Mutating an antibody Fv against a SiaC family protein

The antibody covered a helical surface of its target, a SiaC family regulatory phosphoprotein domain-containing protein from Crocinitomicaceae. Leucines and a phenylalanine shared this surface with small polar residues and side chains of both charges. All structures and binding effects described here came from computation rather than measurement.

Target sequence: MSVNIEASIKTPAINMSETDGSISIKGISIPEDPHEFYGPLIQAISEYKTTPAERTALNLHLEYFNTSSTLIIRNLIKELHGIKTKTELVVNWFFESDDEDMKEAGEEFALLFADIKFNVTPVDSFA

Starting Fv, numbered sequentially along each chain: VH: QVQLVQSGAEVKKPGSSVKVSCKASGGTFSNYAISWVRQAPGQGLEWMGGINLISGTTNYAQKFQGRVTITADESTSTAYMELSSLRSEDTAVYYCARSLNGDYDPDTSLGVWGQGTLVTVSS VL: AIRMTQSPSSVSASVGDRVTITCRASQGILSFLAWYQQKPGRAPKLLISTADELHSGVPSRFSGGGSGRGFTLTISSLQLEDFATYYCQQFAESPLTFGQGTKVEIK

This is the structural model for those sequences.
Amino acid sequence: MSVNIEASIKTPAINMSETDGSISIKGISIPEDPHEFYGPLIQAISEYKTTPAERTALNLHLEYFNTSSTLIIRNLIKELHGIKTKTELVVNWFFESDDEDMKEAGEEFALLFADIKFNVTPVDSFA
Amino acid sequence: QVQLVQSGAEVKKPGSSVKVSCKASGGTFSNYAISWVRQAPGQGLEWMGGINLISGTTNYAQKFQGRVTITADESTSTAYMELSSLRSEDTAVYYCARSLNGDYDPDTSLGVWGQGTLVTVSS
Amino acid sequence: AIRMTQSPSSVSASVGDRVTITCRASQGILSFLAWYQQKPGRAPKLLISTADELHSGVPSRFSGGGSGRGFTLTISSLQLEDFATYYCQQFAESPLTFGQGTKVEIK
């Protein structure tokens, strides 16, 4: 039910708590097989959607991601969008203050999902 | 290799319906989305809708909403598209197309295409 | 719906030429763009997914680029089998939409 994956050089840390309704993806996403890597998270979200917590937060601290990860991220947000009437959904896109490309990516994702709460928020650095 | 084999050409009268089948062979049926795309003679490509093969959730272009129904039967590895209230401007080649492996959401790129089914609507 | 505009509508080229086709979206679509090749009487064939990812079995002379609103398909050295119509397609949001096509013709 919960998902806890440690970061590697090519893959982000993933932490999901169904009871807290929190999902965190942090680090670099350039997996060799993105469907294999994200599979456990995709499955956990599918199960979570049937009885979601009162509040749901997707927190993204991505330093870099490749184009195949872009589709996975869009699809994760889309799955959660599908339950926005059952839960108070927020997406928090964090970017390091000097990372203009990541800021722009967050703003473009926000436009695709204009009917959910989507925050694009600078931070000094990811810890 | 995965192949998508569609049902044969059809000639229909205005106001009728058509149901086109799309059978997937070679590979796991449910790891994908199926989309339906049409092409009128001498024209470009037009997406009609798609289906998530795991959840059965469908997504339709607004232009076809209310006239198109997309379904799938996992036991036969076959997807279907039914278009009702046919008009002469519905004359087109209808393609089914399958996503890349693991892309379940129908809003995706289309890796494998069927051979197409010509539907002619004539009075 | 997101409009996709291709340019040019057609191009006359010779074998060995470098051909670039442009696709522009009416709004930002990140990298959610695919390129297809279609020959007369045949189904489309996927060339490139997610803007720049070459599909399996597609020759390396094809490449894609761009993000946001502007995208390109490049054929670095045109071959006889490359004379076809090319379509871009956005898959950022429903309805999925195609560009109007670019016909690459022999000069």
């Amino acid at each position: 039910m919960s998902v806890n994956i440690e970061a590697s050089i090519k893959t982000p840390a993933i932490n999901m708590s169904e009871t807290d309704g929190s999902i965190s993806i942090k680090g670099i996403s350039i997996p060799e097989d993105p469907h294999e890597f994200y599979g456990p998270l995709i499955q956990a979200i599918s199960e979570y959607k049937t009885t979601p917590a009162e509040r749901t937060a997707l927190n993204l601290h991505l330093e870099y991601f490749n184009t195949s990860s872009t589709l996975i991220i869009r699809n994760l947000i889309k799955e959660l969008h599908g339950i926005k009437t059952k839960t108070e959904l927020v997406v928090n896109w964090f970017f390091e203050s000097d990372d203009e490309d990541m800021k722009e990516a967050g703003e473009e994702f926000a436009l695709l999902f204009a009917d959910i709460k989507f925050n694009v928020t600078p931070v000094d650095s990811f810890a | 290799q995965v192949q998508l084999v569609q049902s044969g050409a059809e000639v229909k009268k205005p106001g009728s319906s058509v149901k086109v089948s799309c059978k997937a062979s070679g590979g796991t049926f449910s790891n994908y989305a199926i989309s339906w795309v049409r092409q009128a003679p001498g024209q470009g490509l037009e997406w009609m809708g798609g289906i998530n093969l795991i959840s059965g959730t469908t997504n339709y272009a607004q232009k076809f909403q209310g006239r198109v129904t997309i379904t799938a039967d996992e036991s036969t590895s076959t997807a279907y598209m039914e278009l009702s209230s046919l008009r002469s401007e519905d004359t087109a080649v209808y393609y089914c197309a399958r996503s890349l492996n693991g892309d379940y959401d129908p809003d995706t790129s289309l890796g494998v295409w069927g051979q197409g089914t010509l539907v002619t609507v004539s009075s | 719906a997101i409009r996709m505009t291709q340019s040019p509508s057609s191009v006359s080229a010779s074998v060995g030429d470098r051909v670039t086709i442009t696709c522009r979206a009416s709004q930002g679509i990140l990298s959610f763009l695919a390129w297809y090749q279609q020959k007369p009487g045949r189904a489309p064939k996927l060339l490139i997914s997610t803007a720049d990812e070459l599909h399996s079995g597609v020759p390396s002379r094809f490449s894609g680029g761009g993000s946001g609103r502007g995208f390109t398909l490049t054929i670095s050295s045109l071959q006889l089998e490359d004379f076809a119509t090319y379509y871009c397609q956005q898959f950022a949001e429903s309805p999925l939409t195609f560009g109007q096509g670019t016909k690459v013709e022999i000069k």

At the start, heavy-chain N101, G102 and D103 in CDR-H3 hydrogen-bonded to target H35, while heavy-chain D105 and D107 formed salt bridges with target K78. The light-chain loops spread over target T67, S68, T70, L71 and R74, and reached the stretch from A105 to L112.

The first variant carried light-chain G28F in CDR-L1, and its predicted effect was positive. Glycine had only grazed target L112, whereas phenylalanine lay against E108, L111 and L112. Covering those leucines probably outweighed the losses elsewhere, which included the hydrogen bonds from light-chain L30 to target E108 and from light-chain D52 to target T67. This variant became the working design.

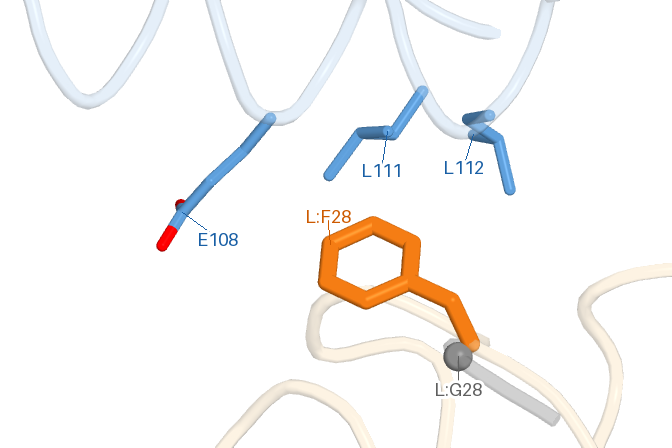
Light-chain G28F beside target E108, L111 and L112 (blue), with the old side chain gray, the new one orange and the old binder laid onto the new pose. Dashes in these pictures mark polar contacts in a single prediction; a bond that most other predictions lack is treated as absent in the text.

Heavy-chain G102D and light-chain H55Q together had a negative predicted effect. The glycine's backbone hydrogen bond to target H35 gave way to packing, and the new carboxylate sat near target D33, where repulsion was plausible. Light-chain position 55 in CDR-L2 had no lasting target contact before or after. The pairing left each mutation's share uncertain, and neither was kept.

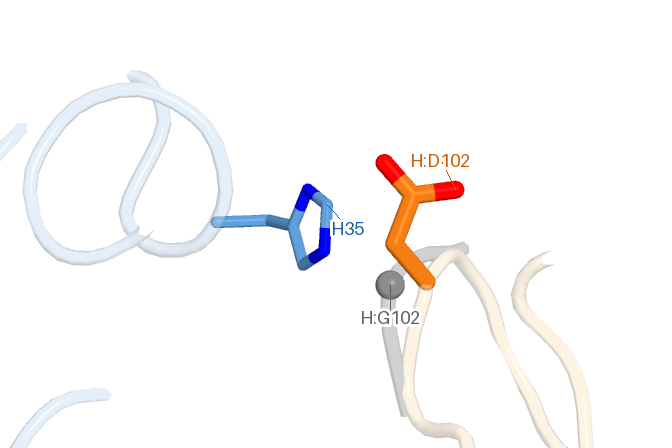
Heavy-chain G102D with target H35.

For heavy-chain D105N, the predicted effect was neutral. The amide gave up the salt bridge to target K78 and only brushed N75 and K78. However, that lysine gained packing from heavy-chain D107 and a backbone hydrogen bond from light-chain A92, which may have compensated. The working design kept its aspartate.

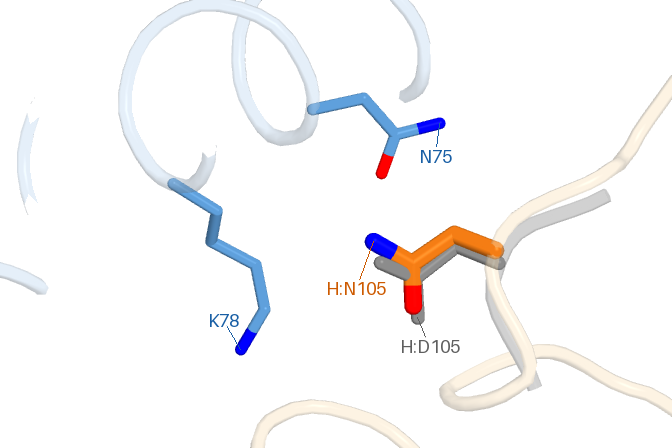
Heavy-chain D105N with target N75 and K78.

Heavy-chain D105E, at the same position, had a strongly negative predicted effect. Glutamate preserved the charge but lost the packing and salt bridge with target K78, lying near target E79 instead. One extra methylene apparently turned an attraction into a repulsion.

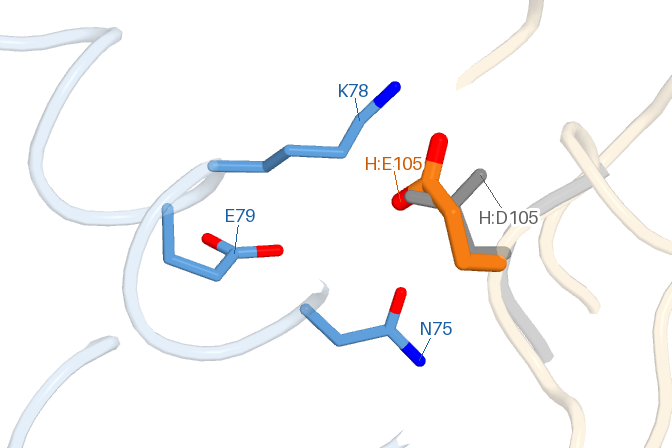
Heavy-chain D105E with target N75, K78 and E79.

The predicted effect of light-chain F28I was negative. Isoleucine still rested against target E108 but no longer covered L111 and L112, suggesting that a shorter, branched side chain could not span the same patch as the ring. Added packing between light-chain F91 and target L71 did not make up the difference.

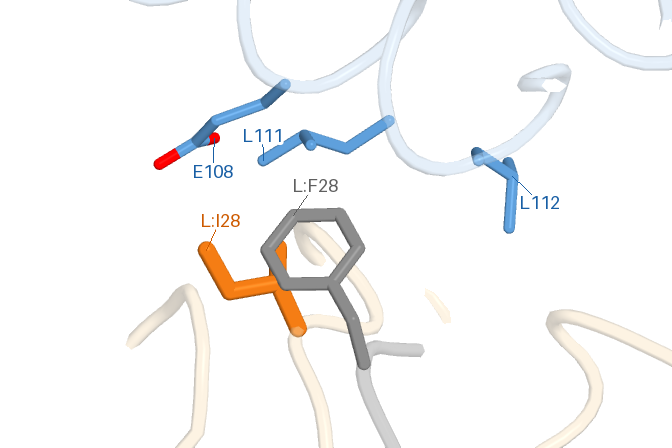
Light-chain F28I with target E108, L111 and L112.

With heavy-chain D103L, the predicted effect was strongly negative. Leucine traded the hydrogen bond to target H35 for contact with L71, and heavy-chain D105 stopped packing against target K78. The polar link seemed to be worth more here than a new hydrophobic contact.

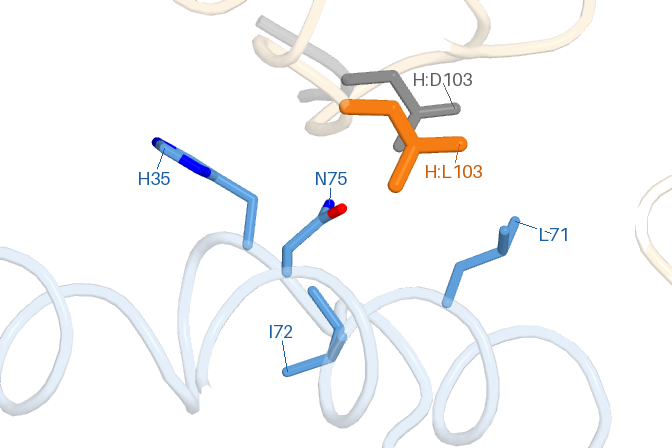
Heavy-chain D103L with target H35, L71, I72 and N75.

Light-chain F32L, in CDR-L1, had a strongly positive predicted effect. Leucine retained the ring's contacts with target T70, L71 and R74 but let go of L112. Nearby, light-chain L30 gained packing against target T70 and recovered its backbone hydrogen bond to E108, while light-chain S31 settled against target T67. The smaller side chain may have let the whole loop sit more snugly. There were losses too, including the hydrogen bond from heavy-chain G102 to target H35 and the contact of light-chain F28 with target L111. The working design now carried G28F and F32L.

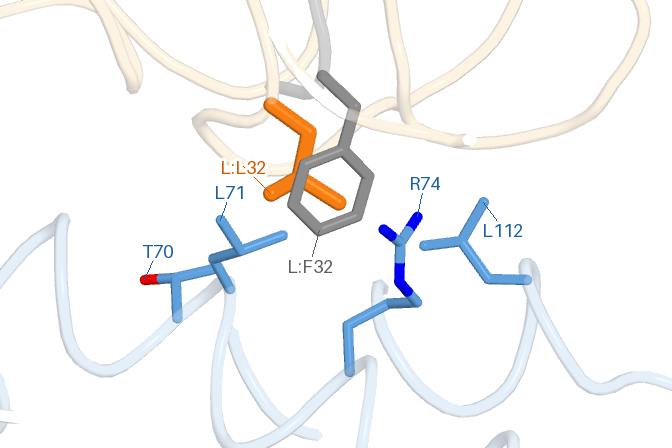
Light-chain F32L with target T70, L71, R74 and L112.

Heavy-chain G102D then appeared alone, and the predicted effect was negative. Both glycine and aspartate made only glancing contact with target H35, and light-chain A92 lost its packing against target L112. Direct contacts explained little, although glycine's backbone freedom may have suited this loop.

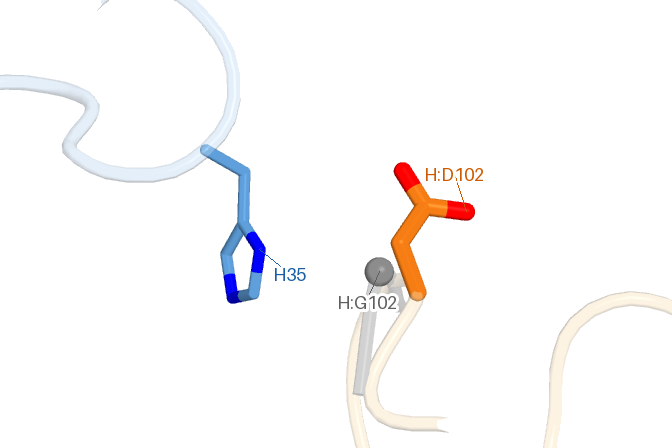
Heavy-chain G102D beside target H35.

In CDR-H1, heavy-chain N31D produced a large negative predicted effect. Neither residue touched the target consistently, so the contacts offered no explanation.

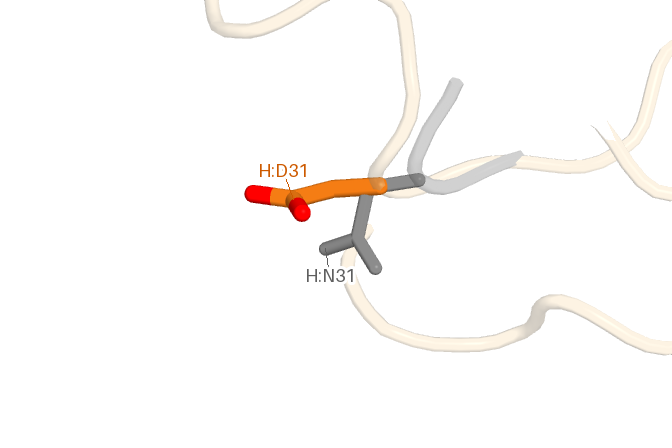
Heavy-chain N31D, with no target residue near enough to draw.

The variant with light-chain L30Y showed a strongly negative predicted effect. Leucine had nestled among target T70, E108, F109 and L112, with its backbone hydrogen-bonded to E108. With tyrosine, the antibody adopted a different pose, placing this residue against target H35, I42, N75 and E79. The larger, more polar ring probably could not fit the original site.

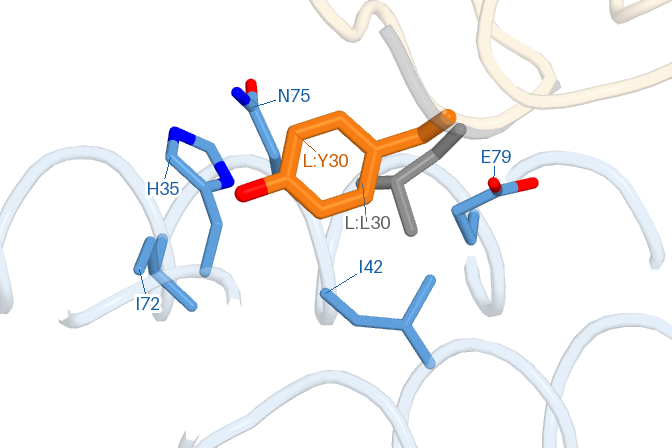
Light-chain L30Y with target H35, I42, N75 and E79, the old binder laid onto the new pose.

Heavy-chain N101E in CDR-H3 gave a negative predicted effect. In the working design, the asparagine by now only skimmed target H35, and glutamate did the same. The added charge found no partner, but no contact change accounted for the result.

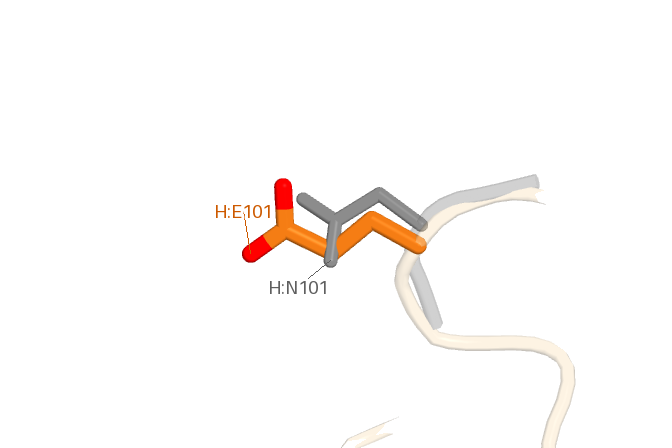
Heavy-chain N101E, with no target residue near enough to draw.

When heavy-chain D105Y was introduced, the predicted effect was negative. Tyrosine lay across target N75, K78 and E79 and hydrogen-bonded to E79, and CDR-L2 gained some packing. Yet the salt bridge to target K78 disappeared, as did the contact of light-chain L32 with target R74. Since asparagine had earlier been tolerated, the missing salt bridge was probably not the whole cause; the bulky ring may also have disturbed the surrounding fit.

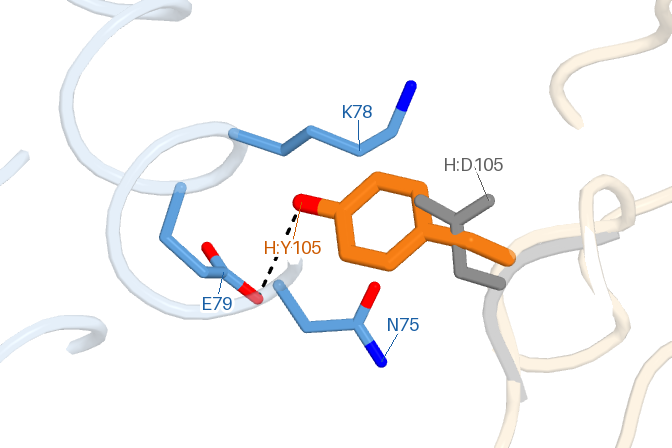
Heavy-chain D105Y with target N75, K78 and E79.

Light-chain F91Y added a hydroxyl in CDR-L3, with a negative predicted effect. Both rings packed against target L71, and the backbone hydrogen bond to R74 persisted. Elsewhere, light-chain L30 and S31 lost their hydrogen bonds to target E108 and T70, S31 left target T67, and heavy-chain D105 approached the like-charged target E79. Accommodating the hydroxyl may have shifted the other loops.

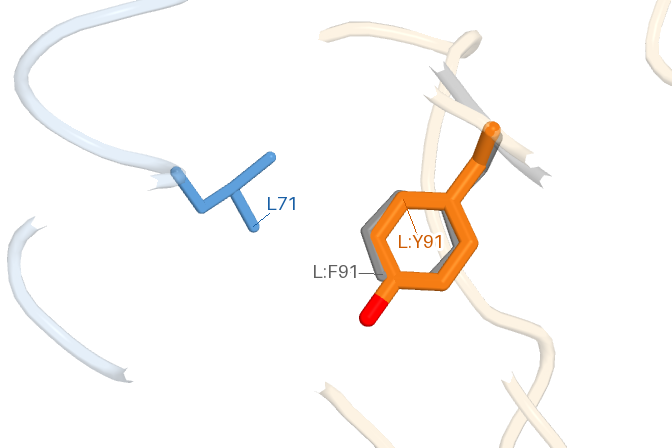
Light-chain F91Y with target L71.

The predicted effect of heavy-chain D103T was negative. Although polar, threonine merely brushed target H35 and N75 and did not reproduce the hydrogen bond to H35. Together with the leucine variant, this suggested that aspartate's reach and hydrogen-bonding geometry mattered here.

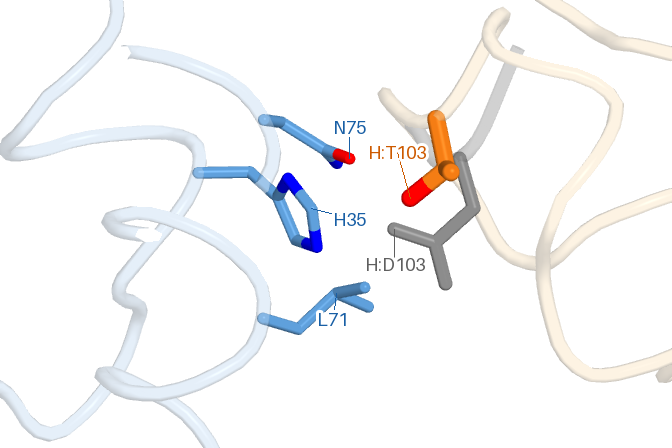
Heavy-chain D103T with target H35, L71 and N75.

Light-chain F28G and E53K came together, and their predicted effect was positive. The phenylalanine, by then packing only against target E108, reverted to a glycine that grazed E108 and L112. In CDR-L2, lysine gave up glutamate's hydrogen bond to target T67 and scarcely reached S68. Meanwhile, light-chain L30 exchanged contact with target L112 for A105, and light-chain E93 came to rest against L112. The benefit may have come from this resettling, but neither mutation could be credited alone. Both entered the working design.

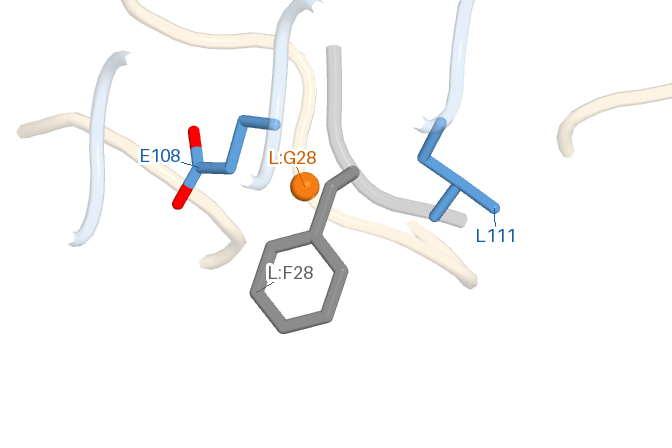
Light-chain F28G with target E108 and L111.

Combining light-chain G28D and F91L had a strongly negative predicted effect. The variant could not be placed reliably on the target, so its contacts were unknown. Aspartate might have been repelled by target E108, or leucine might have replaced the ring poorly against target L71, but both ideas remained conjecture. Neither mutation was kept.

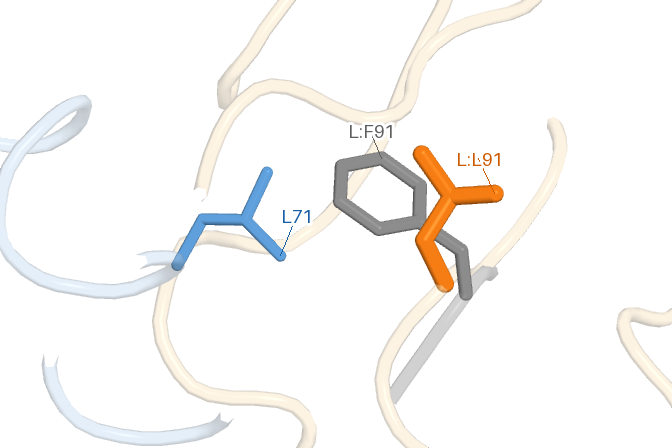
Light-chain F91L with target L71, the variant laid onto the earlier design's pose.

The best design overall differed from the start by light-chain F32L and E53K, with light-chain position 28 back at glycine. Its predicted binding was far better than that of the starting antibody, and its interface was modelled with confidence.

Final Fv: VH: QVQLVQSGAEVKKPGSSVKVSCKASGGTFSNYAISWVRQAPGQGLEWMGGINLISGTTNYAQKFQGRVTITADESTSTAYMELSSLRSEDTAVYYCARSLNGDYDPDTSLGVWGQGTLVTVSS VL: AIRMTQSPSSVSASVGDRVTITCRASQGILSLLAWYQQKPGRAPKLLISTADKLHSGVPSRFSGGGSGRGFTLTISSLQLEDFATYYCQQFAESPLTFGQGTKVEIK

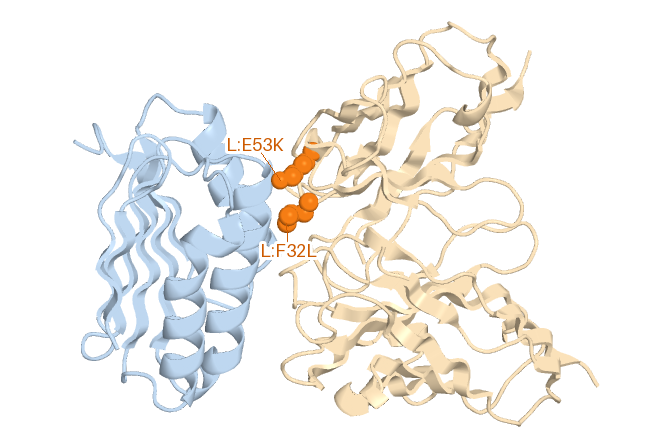
The whole final complex, with the target pale blue, the binder pale orange and the side chains that differ from the start shown as orange spheres.

Against this target, the predictions favored moderately sized hydrophobic side chains in CDR-L1: light-chain L30 against target T70, A105, E108 and F109, and light-chain L32 against target T70, L71 and R74. They preferred phenylalanine to tyrosine at light-chain position 91, over target L71. Around this core, light-chain S31, T50 and D52 supplied hydrogen bonds to target T67 or T70, while backbone groups from both chains held target R74. Phenylalanine at light-chain position 28 helped early on, but glycine there, paired with light-chain K53, was preferred later.

On the heavy chain, the predictions favored short acidic side chains, with D103 hydrogen-bonded to target H35 and D105 joining D107 at target K78, although asparagine was tolerated in place of D105. They disfavored longer side chains at heavy-chain position 105, leucine or threonine at 103, and new negative charges at 31, 101 or 102. On the light chain, the substitutions at positions 30 and 32 pointed the same way: leucine was predicted to bind far better than the aromatic alternative.